# Redesigning a minibinder for a bacterial CopZ zinc binding domain-containing protein

Target, a bacterial CopZ zinc binding domain-containing protein: MEKELFKKCNCCGSTWRSIDDFLSDPAIKLIGYQANFVELELGLFLFNHSCGSTMSIEVQTFSHLYDGPFFKKRMTGSPTCQGLCIKRHELGRCPTECECAYVREVMQIIQAWPKKSHVHASG

Starting minibinder: GRVRRMVAVEKDPNGKLRVFLLDEKTKDASSELPEEFIPKVLEILKKVGLEESMIEPGDRFSIPLEIEEN

Structure prediction before any mutation:
Amino acid sequence: MEKELFKKCNCCGSTWRSIDDFLSDPAIKLIGYQANFVELELGLFLFNHSCGSTMSIEVQTFSHLYDGPFFKKRMTGSPTCQGLCIKRHELGRCPTECECAYVREVMQIIQAWPKKSHVHASG
Amino acid sequence: GRVRRMVAVEKDPNGKLRVFLLDEKTKDASSELPEEFIPKVLEILKKVGLEESMIEPGDRFSIPLEIEEN
Repeated sequence: MEKELFKKCNCCGSTWRSIDDFLSDPAIKLIGYQANFVELELGLFLFNHSCGSTMSIEVQTFSHLYDGPFFKKRMTGSPTCQGLCIKRHELGRCPTECECAYVREVMQIIQAWPKKSHVHASG
Repeated sequence: GRVRRMVAVEKDPNGKLRVFLLDEKTKDASSELPEEFIPKVLEILKKVGLEESMIEPGDRFSIPLEIEEN
């Protein structure tokens, strides 16, 4: 099988071949979400790497991980919206049935992703 | 010509709204846009349910913005 490239850290040169390779690496941690309120799929998940850098990856890279439910009404600015998406360090689930909520479900999946053992992806 | 770029919108500690271009490769904030873009940004935010008063110092998010290139 040919090697694939999913992501490369431009600071230290580490590479990951797939979403699973990336998300299962104990050196990678989701630390934020910079929402795009017009094009949700182009919002940015913010990942810290153990080298000290932060990598931004668009929501659309991971949105297939979540299979619903999806809501069509944007609740941003309504009395029921808690404003989580403006706060880039907020990683919690959205309690409101909002068009934006699926992104936070993807964040839960990412945060719960099984991590490899203490040995880095040496193989 | 007019191009569509992603920008980061944030409110600084003094309560002033600031807008930065996002680098297309790294997605990091780069050049700050002139204050004349603020009315356009606020118009876009209002359409998605955000008023300026809802943004607190330290908040940060993205929107697309059409800008003149060249």

All structures and binding outcomes here were predicted in silico, not measured.

## 1. A8S/F61L

On the binder, A8 in strand 1 grazed target Q34, and F61 in strand 3 lay against target F37 and I86. The A8S/F61L variant was predicted to bind better and became the parent sequence. S8 and the L61 backbone hydrogen-bonded to Q34, and L61 kept only the F37 packing. The binder's G58 backbone gained a bond to target R88, while R60 lost its bonds to Q34 and I86. Either mutation could have supplied the gain.

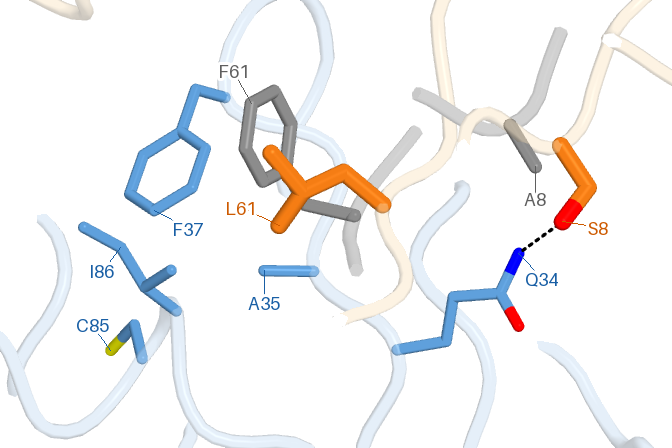
F61L and A8S near target Q34, F37 and I86, with old side chains gray, new ones orange and target residues blue. Throughout, dashed lines are the polar contacts of just the one model drawn; some don't hold up in repeat predictions, and the text doesn't count them.

## 2. K27I/I63T

Loop residue K27 rested against target L44, S56 and E58, forming a salt bridge with E58; I63 in strand 3 skimmed N36 and V38. The model said K27I/I63T weakened the interface. T63 remained peripheral, and I27 still touched L44 and E58, but the lost charge pair was a plausible cost.

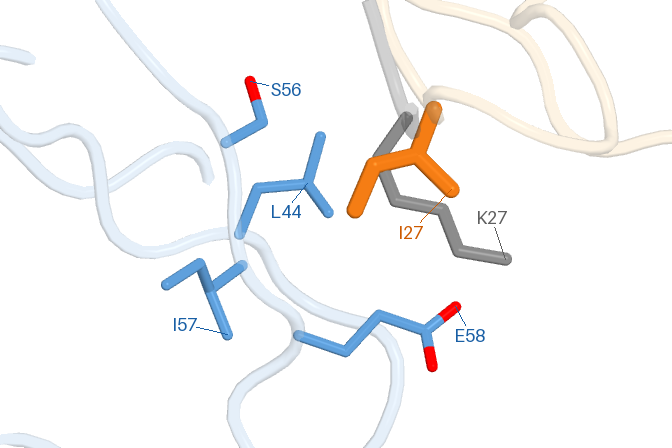
K27I beside target L44, S56 and E58.

## 3. R4E/R60K

R4 in strand 1 paired with target E39, and R60 in strand 3 lay along Q34 and R88 despite sharing R88's charge. What R4E/R60K did to predicted binding was weaken it. K60 reproduced the arginine's contacts, so I suspected E4, which turned attraction to E39 into repulsion.

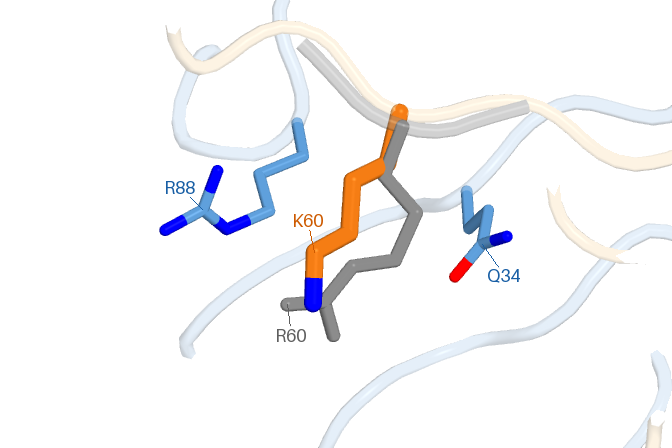
R60K beside target Q34 and R88.

## 4. M6K/V48M

M6 in strand 1 touched target L42, and V48 in the helix sat against F37 and V38. Predicted binding after M6K/V48M fell sharply. The binder docked differently, with K6 pairing with target E58 and M48 meeting L44. Disturbing both hydrophobic contacts may have undermined the original arrangement.

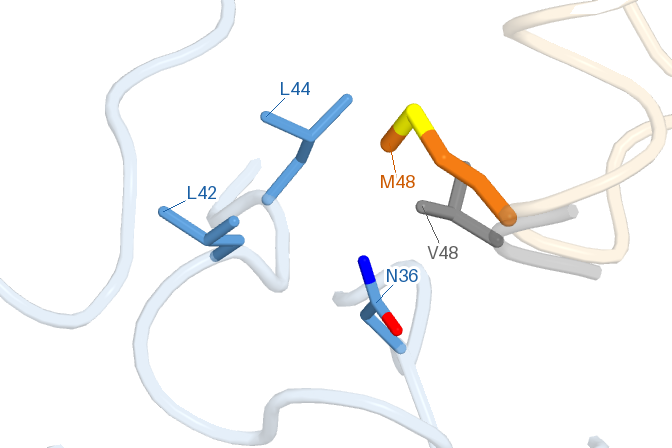
V48M near target N36, L42 and L44, with the parent binder superposed on this candidate's pose.

## 5. L22A/R60Q

L22 in strand 2 only brushed target L44, while R60 leaned on Q34 and R88. This variant was predicted to be far less able to bind. The model could not place it reliably, leaving no contacts to interpret. Alanine might have loosened the binder's own packing, or glutamine might have replaced arginine poorly.

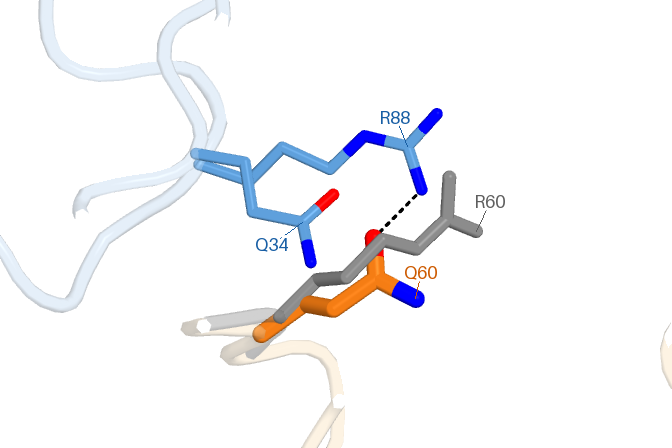
R60Q with target Q34 and R88.

## 6. K27E/R60Q

This candidate changed K27, the partner of target E58, and again R60, beside Q34 and R88. The model said the interface became much weaker, and it found no trustworthy placement. A glutamate near E58 could be repulsive. R60Q was common to both unplaced candidates, which was suggestive, but it was never tested alone.

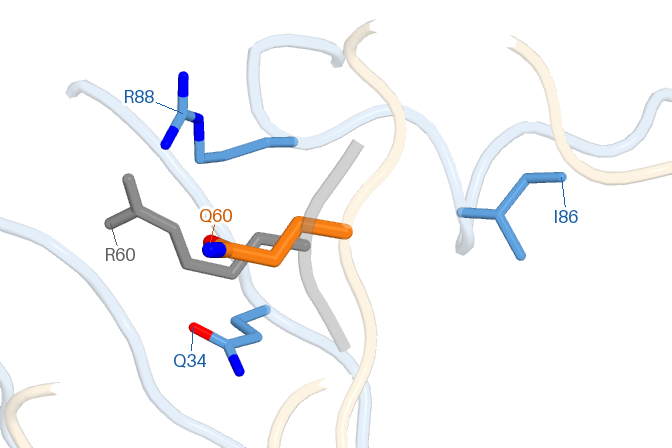
R60Q with target Q34, I86 and R88.

## 7. S62A/P64L

In strand 3, S62 hydrogen-bonded to target Q34, paired backbones with A35 and touched N36; P64 rested on V38. The predicted effect of S62A/P64L was weaker binding. A62 paired backbones with A35 and F37 but lacked the hydroxyl for Q34. L64 spread to E39 and L42, while binder V48 lost V38. The added contacts apparently did not repay those losses.

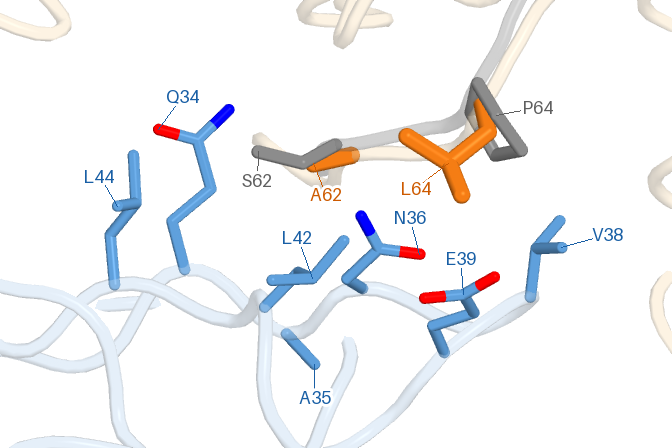
S62A and P64L along target Q34, A35, N36, V38, E39 and L42.

## 8. S8L/V48F

S8 hydrogen-bonded to target Q34, and V48 met the hydrophobic F37/V38 pair. Binding after S8L/V48F was, by prediction, greatly reduced. L8 merely grazed Q34 and L44, while F48 reached additionally to R74. Binder E56 and D59 lost their salt bridges to target K87, so the extra bulk may have shifted the binder.

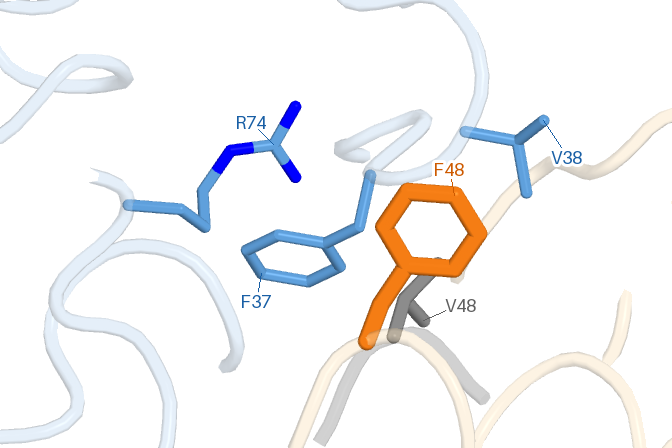
V48F beside target F37, V38 and R74.

## 9. D28H/P64Y

Loop residue D28 made glancing contact with target T54 and S56, and P64 sat on V38. The variant was expected to bind far less well. H28 stayed marginal. Y64, like leucine earlier, extended to E39 and L42, and binder V48 again lost V38, hinting that a large residue here displaces the helix.

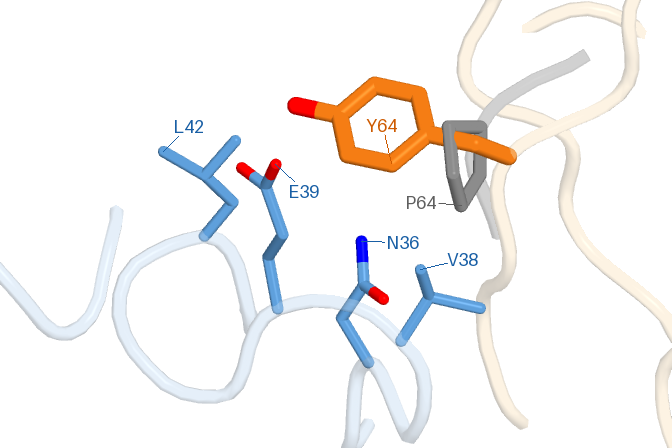
P64Y near target V38, E39 and L42.

## 10. L50K/L61T

Loop residue L50 nestled against target F37, T76 and I86, and L61 shared F37. The model said L50K/L61T weakened the interface. T61 touched F37 and I86 and bonded to the A35 backbone, but K50 lost I86, and the salt bridges to K87 disappeared. Charge and polarity probably suited this greasy patch poorly.

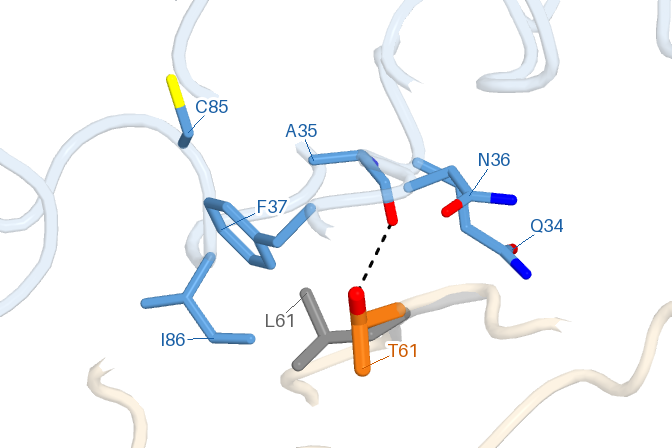
L61T near target A35, F37 and I86.

## 11. L50E/L61M

The same leucines, flanking target F37, were mutated again. What L50E/L61M did to computed binding was weaken it greatly. M61 reached F37 and I86 but lost the backbone bond to Q34, and E50 kept only F37 and T76. With either charge at 50 accompanying a decline, I inferred a preference for a nonpolar residue.

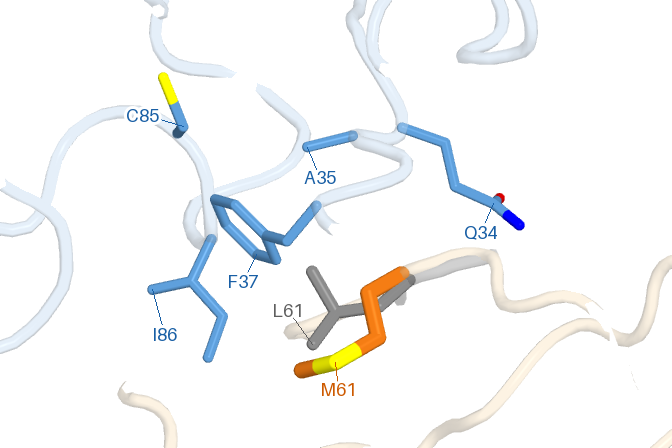
L61M near target Q34, F37 and I86.

## 12. L22F/M54V

L22 lay at the fringe of target L44, and loop residue M54 lightly touched G77 and I86. Predicted binding after L22F/M54V dropped steeply. F22 engaged L44 more closely, V54 grazed I86, and the G58 bond to target R88 was lost. These modest changes did not explain so large a fall.

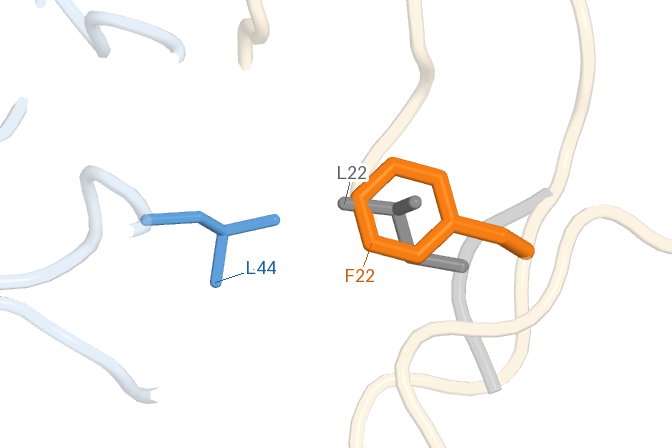
L22F beside target L44.

## 13. S8A/V9I

S8 bonded to target Q34, whereas neighboring V9 had no consistent target contact. The variant was predicted to bind about as well as the parent sequence, which was retained. A8 gave up the hydrogen bond, and I9 stayed out of the interface. That suggested the serine was dispensable and pointed tentatively to F61L for the first gain.

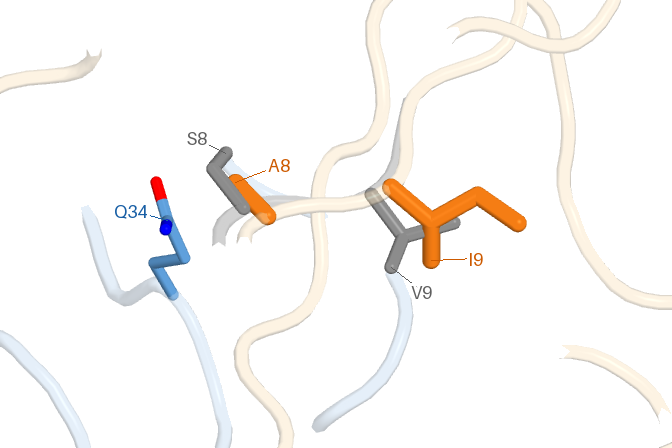
S8A and V9I with target Q34.

## 14. M6D/R60S

M6 covered target L42, and R60 spanned Q34 and R88. The model said M6D/R60S left a much weaker interface. S60 bonded to Q34 and the I86 backbone, but D6 hardly reached N36 and L42. Removing the like charge beside R88 brought no net benefit, perhaps because the hydrophobic contact at L42 mattered more.

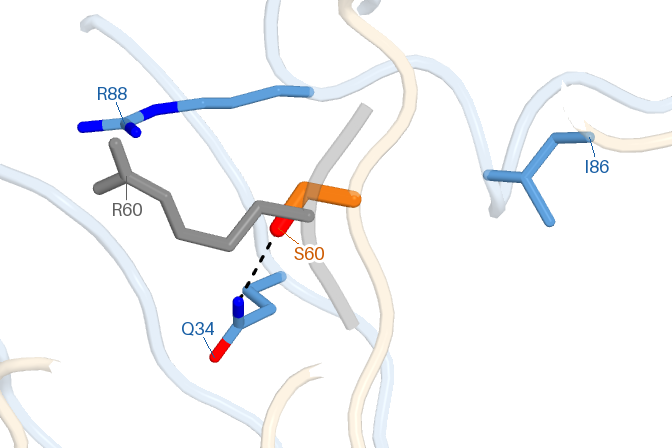
R60S near target Q34, I86 and R88.

## 15. L50V/D59E

L50 contacted target F37, T76 and I86, while D59 in strand 3 touched I86 and formed a salt bridge with K87. The predicted effect was stronger binding, and this candidate became the parent sequence. V50 kept only F37, and binder M54 settled against I86. E59 lay along K87 and engaged R88 through a salt bridge and a hydrogen bond to its backbone, though binder E56 lost K87. Glutamate's longer reach plausibly helped, but its share could not be separated from valine's.

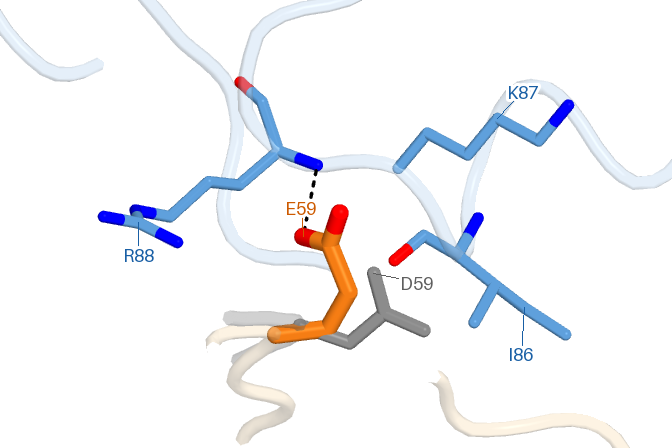
D59E beside target I86, K87 and R88.

## 16. V50F/E59D

V50 touched target F37, and E59 engaged K87 and R88. Binding after V50F/E59D was predicted to be greatly reduced. F50 spread over F37, T76 and I86, while binder M54 lost I86. D59 returned to K87, abandoning R88. The ring may have crowded the loop while the shorter acid fell short of R88.

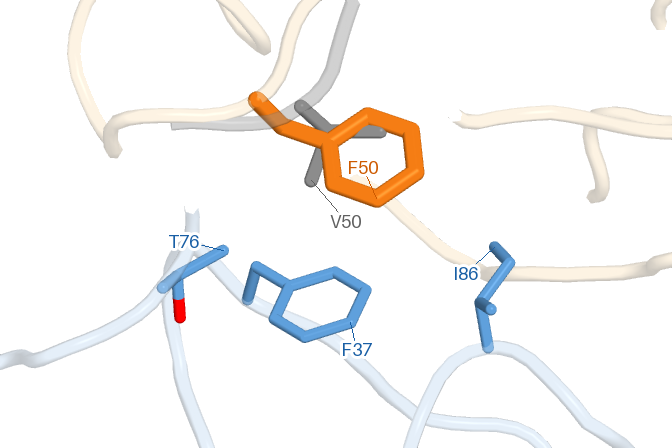
V50F against target F37, T76 and I86.

## 17. L61S/P64R

L61 and P64 rested against target F37 and V38, respectively. This variant was expected to be far less able to bind. S61 made no lasting contact, R64 only skimmed N36 and L42, and binder E59 lost its salt bridge to R88. Stripping hydrophobic contacts from strand 3 probably loosened it.

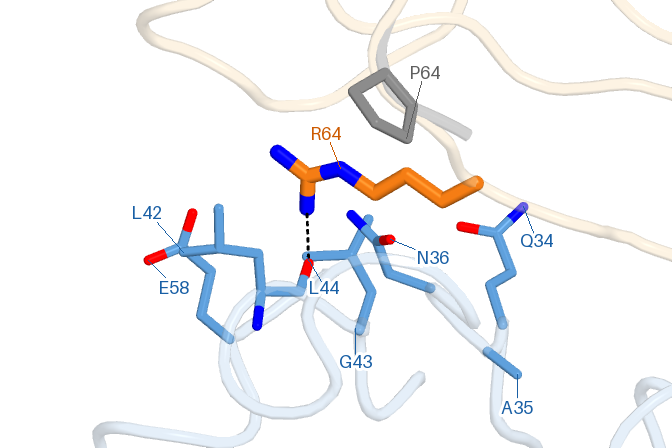
P64R near target N36, L42 and L44, with the parent binder superposed on this candidate's pose.

## What the target wants

The best design was candidate 15, carrying A8S/L50V/D59E/F61L. It was predicted to bind far better than the starting minibinder, with a confidently modelled interface.

Final sequence: GRVRRMVSVEKDPNGKLRVFLLDEKTKDASSELPEEFIPKVLEILKKVGVEESMIEPGERLSIPLEIEEN

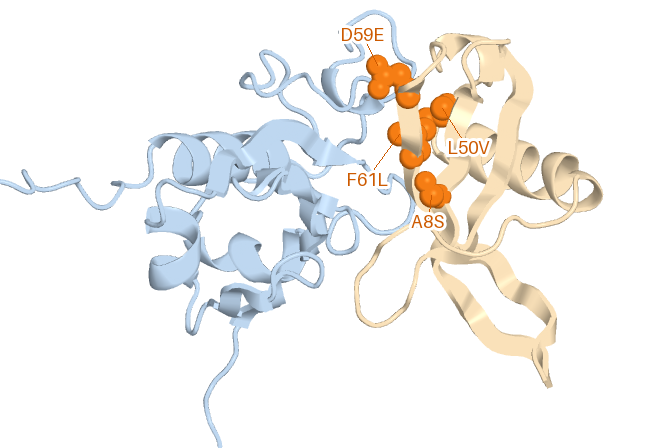
The final complex, with the target pale blue, the binder pale orange and side chains differing from the start as orange spheres.

Because mutations came in pairs, individual preferences remained inferences. The predictions favored a binder whose strand 3 ran along target Q34 to V38, with S62 bonding to Q34 and the A35 backbone. Around target F37 and V38, they favored modest nonpolar side chains in V48, V50, L61 and P64, supported by M6 against target L42 and M54 against target I86.

At the edges, they favored complementary charges: binder R4 for target E39, K27 for E58, and E59 for R88. Binder R60 was best kept despite the nearby R88, whereas position 8 seemed to accept serine or alanine.

The changes to avoid, on these predictions, were charge at 6 or 50, bulk at 48, 50 or 64, small polar residues at 61, and acids facing the target's glutamates. Larger side chains often touched more of the target without improving predicted binding.